Nanobody variants against an RloB domain-containing protein

Target, an RloB domain-containing protein from Bacteroidales: MRKRKISKKKEPRTVFLVICEGETEREYVEILKLWYRLPVVIKTRVSGNKINQRLVDQYIYELGLDKDDDYRVFFVYDADIKDIVHRLKCMQGTLILSNPCIELWFMLHSKKFGKVCDSASIVKELKSSDTVWTNYQKGQFSYDQSKFLMTHTNKASENASKLRWPDNPSTNMSVFIDSLESVKKY

Starting nanobody, numbered sequentially along the chain: EVQLVESGGGLVQPGGSLTLSCAASGFTVGIIAMAWYRQAPGKKRELVAGIRVNGFKYYADSVKGRFTISRDNAKNSVYLQMNSLRAEDTAVYYCAAASPRPRPRFPEYYWGQGTLVTVSS

All structures and binding outcomes here are computed predictions, not measurements.

1. How does Arg105Ala, in the binder's CDR3, compare with the starting design? Result: The modelled interface improves, and this candidate becomes the current lead. Arg105 rests against target Gln92, whereas alanine only grazes target Lys89 and Met91. In the binder's framework, Arg45 gains a backbone hydrogen bond to target Arg164, although Lys44 also nears that like charge. Removing a long side chain may let the nanobody settle differently.

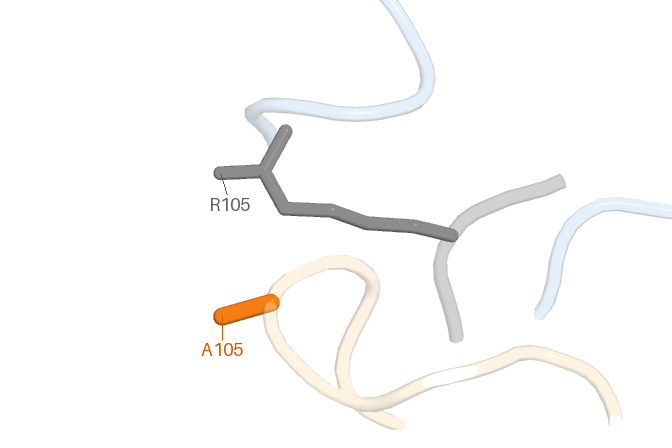
Arg105Ala, with the old binder laid onto the new pose, shows the old side chain in gray and the new in orange; target residues, blue in other close-ups, are too distant to draw. The close-ups each come from a single predicted structure, whose polar contacts are dashed; the description keeps to bonds found in a majority of the models.

2. What happens with Gly30Gln/Val53Asn, in CDR1 and CDR2? Result: By the model, this candidate is less likely to bind than the current lead. Val53 makes a backbone hydrogen bond to target Asp178 and fits against Asp178, Glu181 and Ser182 on a target helix. Asparagine keeps only the Ser182 contact. Gln30 brushes target Ser182, binder Ile31 loses its contact there, and new contacts from binder Ile32 and Arg101 evidently do not compensate. This comparison cannot separate the two changes.

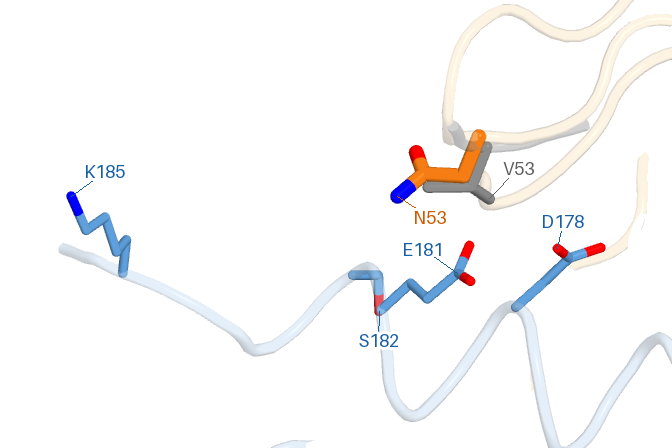
Val53Asn is shown with target Asp178, Glu181, Ser182 and Lys185.

3. What do the two lysines of Ala33Lys/Tyr58Lys do in CDR1 and CDR2? Result: The modelled interface deteriorates sharply. In the current lead, Ala33 just reaches target Asp178, and Tyr58 lies against target Glu158 and Ser161. The candidate cannot be placed reliably, so nearby acidic residues apparently do not ensure that lysines will fit. Either change could be responsible.

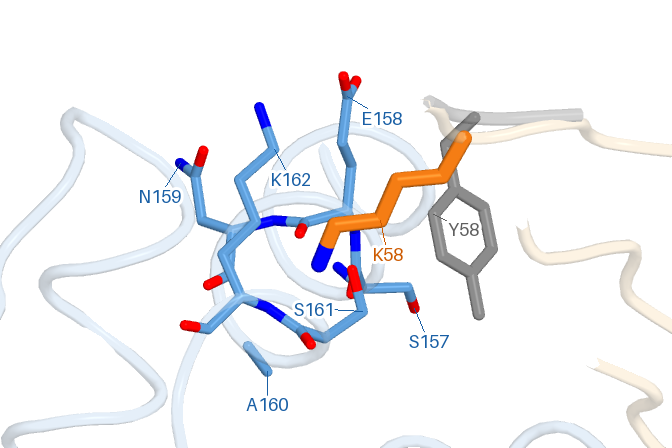
Tyr58Lys is overlaid on the earlier pose, near target Glu158, Ser161 and Lys162.

4. How does Arg52Thr, in CDR2, fare? Result: Binding becomes far less likely, by the model. Arg52 links two target helices, hydrogen-bonding to Asn154 and touching Ser157 on one while forming salt bridges with Asp178 and Glu181 on the other. Threonine yields no dependable pose, probably because it lacks both the reach and the charge.

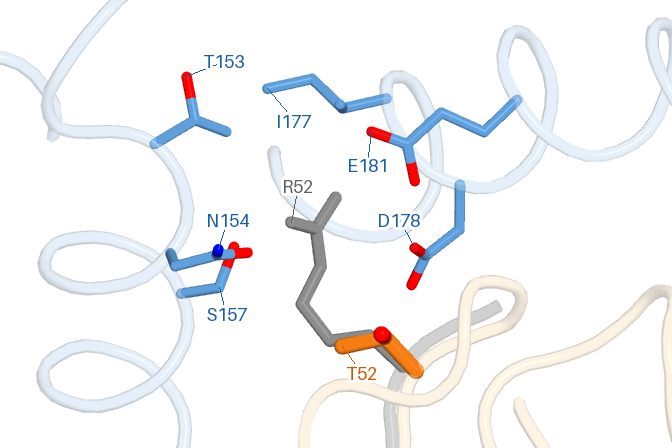
Arg52Thr is overlaid on the earlier pose, among target Asn154, Ser157, Asp178 and Glu181.

5. What does Val53Asn do by itself? Result: The modelled interface deteriorates greatly. Valine's snug fit against the target's Asp178 helix gives way to an uncertain placement, suggesting that a polar amide replaces this compact nonpolar group poorly. Candidate 2 suffers less, so Gly30Gln may cushion the loss there.

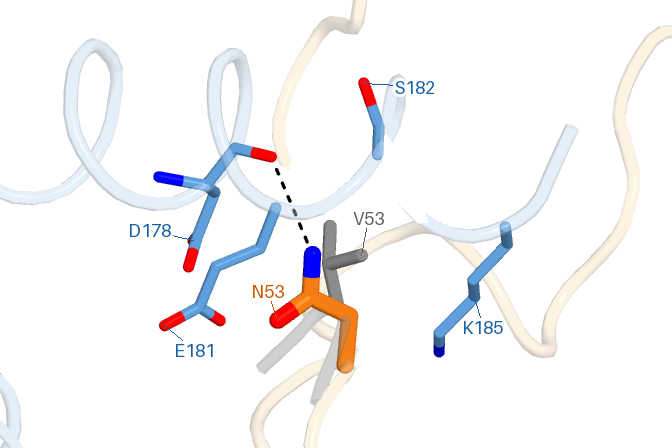
Val53Asn appears beside target Asp178, Glu181, Ser182 and Lys185.

6. What follows from Ile31Asn, in CDR1? Result: This candidate is much less likely to bind, by the model. Ile31 leans on target Ser182, which asparagine hardly reaches, and binder Val53 loses its backbone hydrogen bond to target Asp178. Isoleucine may therefore help position the neighbouring CDR2 loop as well as making its own contact.

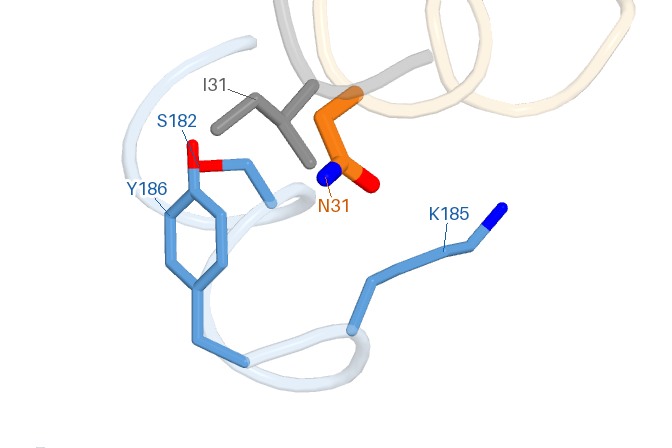
Ile31Asn is shown with target Ser182, Lys185 and Tyr186.

7. How does the interface respond to Phe56Gln, in CDR2? Result: It deteriorates severely in the model. Phe56 sits against target Asn154, while the glutamine variant has no trustworthy pose. A flat ring probably gives this helical residue a firmer partner than a flexible polar chain does.

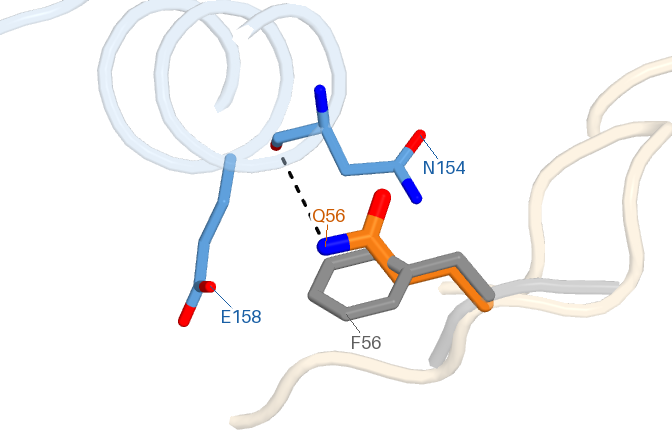
Phe56Gln appears with target Asn154 and Glu158.

8. What is the effect of Tyr58Thr, in CDR2? Result: The modelled interface deteriorates. Threonine keeps tyrosine's contact with target Glu158 but not with Ser161. Binder Arg52 also loses its bonds to target Asn154 and Glu181, and binder Arg45 its backbone bond to target Arg164. The larger ring seems to steady contacts well beyond its own.

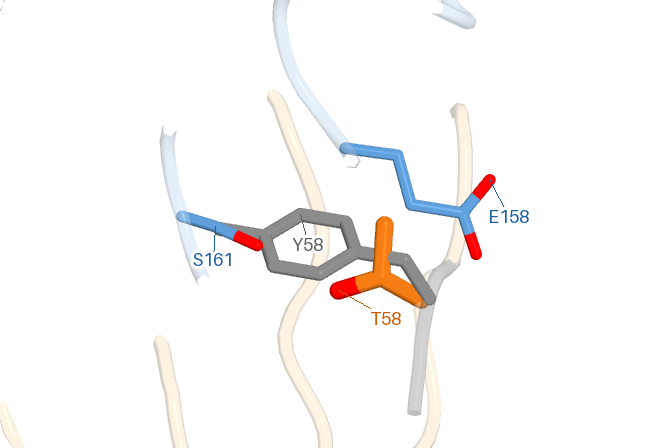
Tyr58Thr is shown beside target Glu158 and Ser161.

9. How does an aromatic side chain fare in Arg52Tyr? Result: By the model, the nanobody is far less likely to bind. No reliable arrangement emerges. Tyrosine is large and can hydrogen-bond, but it cannot replace arginine's salt bridges with target Asp178 and Glu181, which suggests that bulk alone is insufficient.

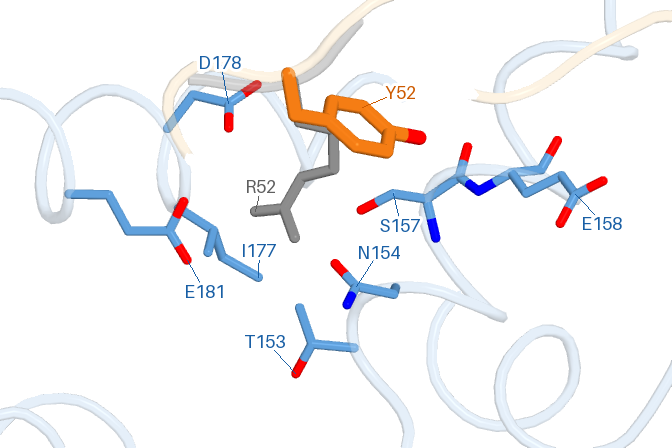
Arg52Tyr is overlaid on the earlier pose, near target Asn154, Asp178 and Glu181.

10. What comes of Phe56Tyr/Pro107Ile, in CDR2 and CDR3? Result: The modelled interface improves, and both changes join Arg105Ala in the current lead. Tyr56 preserves the ring's contact with target Asn154 and adds a hydrogen bond to target Glu158. Neither proline nor isoleucine at 107 touches the target consistently. The added bond is a plausible cause, but replacing proline could also alter the loop.

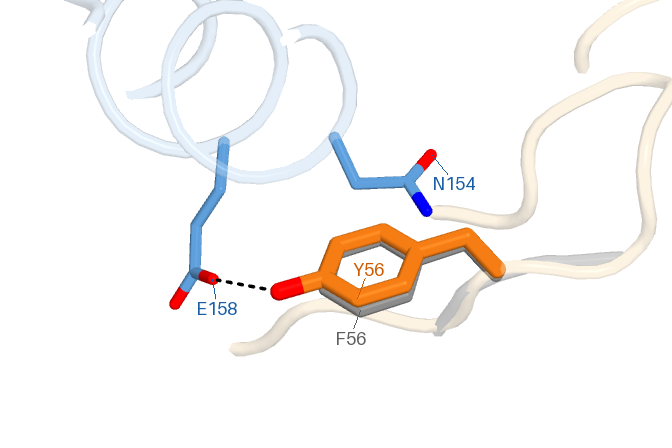
Phe56Tyr is shown with target Asn154 and Glu158.

11. How does Tyr56Phe/Pro102Arg, in CDR2 and CDR3, compare with the current lead? Result: It is less likely to bind, by the model. Phe56 still meets target Asn154 but lacks the hydrogen bond to Glu158. Pro102 rests on Thr94 in a target strand, whereas arginine finds no lasting partner. Each change removes a contact, so both may contribute.

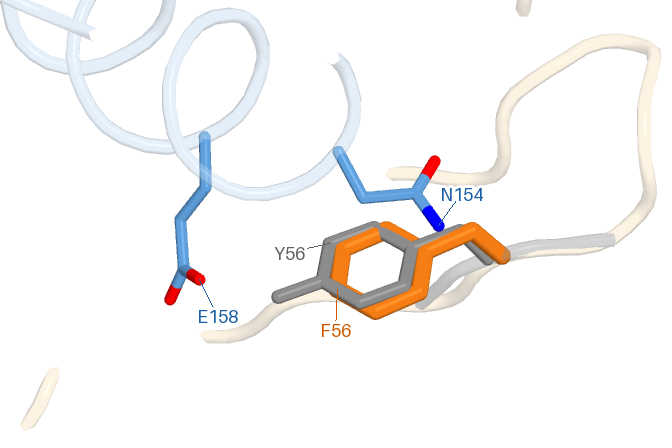
Tyr56Phe appears beside target Asn154 and Glu158.

12. What happens when Tyr58Arg puts a positive charge in CDR2? Result: The modelled interface deteriorates sharply. Arginine could in principle pair with target Glu158, yet the complex has no convincing pose. Tyrosine's fit across target Glu158 and Ser161 appears to matter more than an opposite charge.

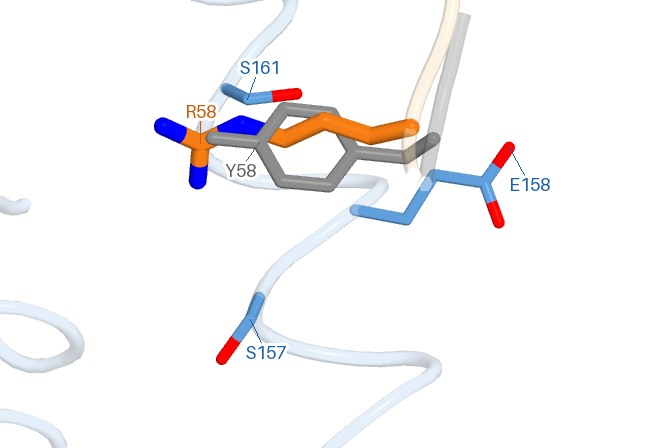
Tyr58Arg is shown with target Ser157, Glu158 and Ser161.

13. How does the CDR2 pair Asn54Lys/Tyr58Asn fare? Result: The model makes binding much less likely. In the current lead, Asn54 hydrogen-bonds to target Asn154 and touches target Glu181, while Tyr58 covers target Glu158 and Ser161. The candidate's placement is too uncertain to show what replaces these contacts, and neither change can be singled out.

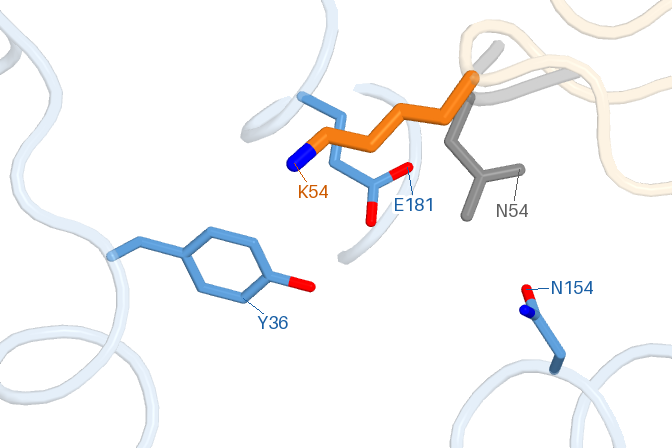
Asn54Lys is overlaid on the earlier pose, near target Tyr36, Asn154 and Glu181.

14. What does Tyr58Lys do alone? Result: The modelled interface deteriorates greatly. As with arginine, no reliable pose is found, so a flexible positive chain again seems a poor substitute for the ring over target Glu158 and Ser161. This change could account for candidate 3, though that does not show Ala33Lys to be harmless.

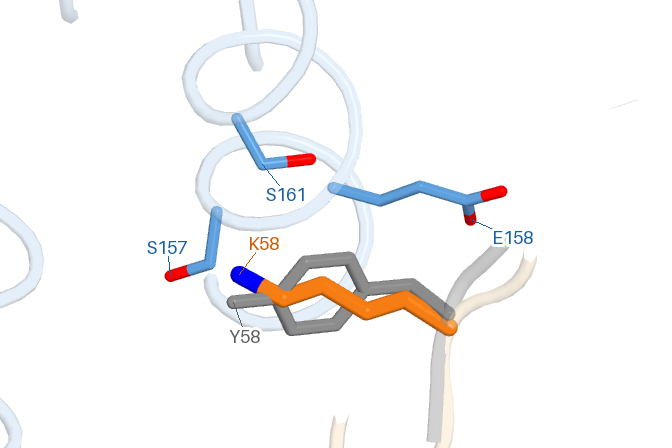
Tyr58Lys appears with target Ser157, Glu158 and Ser161.

15. What is the effect of Arg52Asn/Pro102Leu, in CDR2 and CDR3? Result: This candidate is far less likely to bind, by the model. Its position on the target is unresolved. Losing the salt bridges to target Asp178 and Glu181 would fit the other Arg52 replacements, but disturbing proline's contact with target Thr94 may also count.

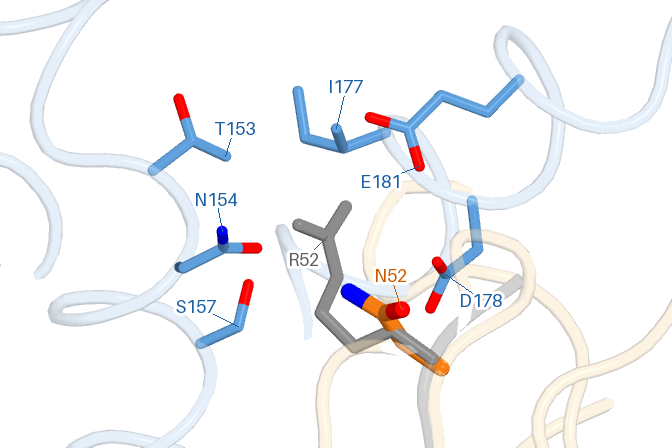
Arg52Asn is overlaid on the earlier pose, among target Asn154, Asp178 and Glu181.

16. How does Tyr58Asn fare on its own? Result: The modelled interface deteriorates. Asparagine still touches target Glu158 and hydrogen-bonds to Ser161. Binder Arg52, however, trades its bonds to target Asn154 and Glu181 for one to target Ser174. New contacts from binder Tyr56 to target Glu158 and binder Phe106 to target Leu95 apparently cannot offset this. The steeper decline of candidate 13 suggests that Asn54Lys adds harm there.

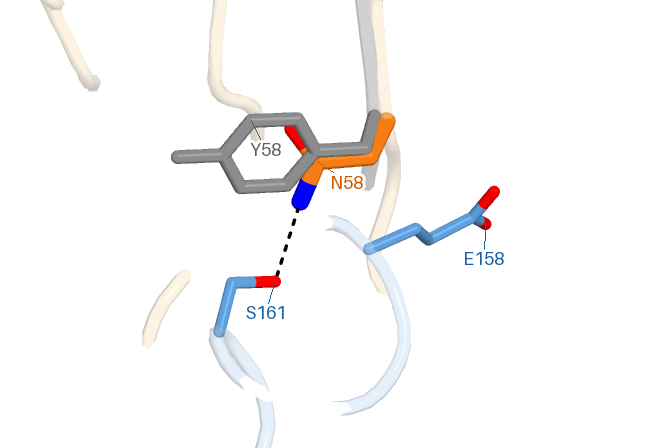
Tyr58Asn is shown beside target Glu158 and Ser161.

17. What comes of Tyr59Glu/Glu108Gln, in CDR2 and CDR3? Result: The candidate is more likely to bind, by the model, and becomes the current lead. Both before and after, binder position 59 only skims target Glu158 and Lys162, and position 108 rests on target Trp165. Elsewhere, binder Ala33 settles against target Asp178, and binder Pro102 against target Gly93. The contacts at the changed positions do not explain the gain, and neither change is isolated.

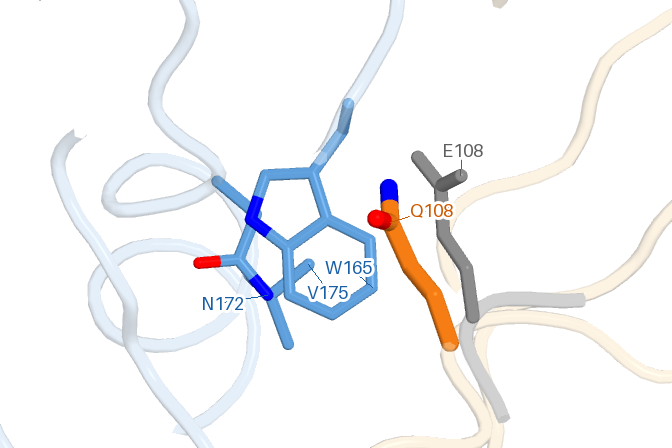
Glu108Gln appears with target Trp165, Asn172 and Val175.

Candidate 17 is the best overall. It carries Phe56Tyr/Tyr59Glu/Arg105Ala/Pro107Ile/Glu108Gln, and its confidently modelled interface is greatly improved over the start.

Final sequence: EVQLVESGGGLVQPGGSLTLSCAASGFTVGIIAMAWYRQAPGKKRELVAGIRVNGYKYEADSVKGRFTISRDNAKNSVYLQMNSLRAEDTAVYYCAAASPRPRPAFIQYYWGQGTLVTVSS

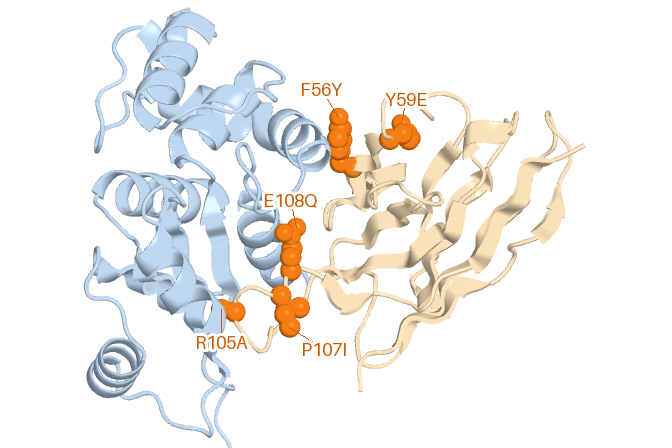
The whole final complex shows the target in pale blue and the binder in pale orange, with side chains that differ from the start as orange spheres.

The predictions favor a binder whose CDR2 spans two target helices. Binder position 52 calls for arginine, whose length and charge connect target Asn154 with Asp178 and Glu181. Around it, the model prefers compact, nonpolar Val53, probably hydrogen-bonding Asn54, a ring at 56 (tyrosine also bonds to target Glu158), and Tyr58 across target Glu158 and Ser161. In CDR1, hydrophobic Ile31 appears to support this arrangement.

In CDR3, alanine is favored over arginine at 105. In the final model it nestles against target Phe75 and makes backbone hydrogen bonds with target Lys89, Met91 and Leu95. Binder Pro102 seems worth keeping, while Tyr56/Ile107 and Glu59/Gln108 are supported only as pairs.

The predictions argue against neutral replacements for binder Arg52, polar amides at 31, 53 or 56, and small polar or, especially, positive side chains at 58. Even beside the target's acidic residues, they favor preserving a close fit over simply adding opposite charge.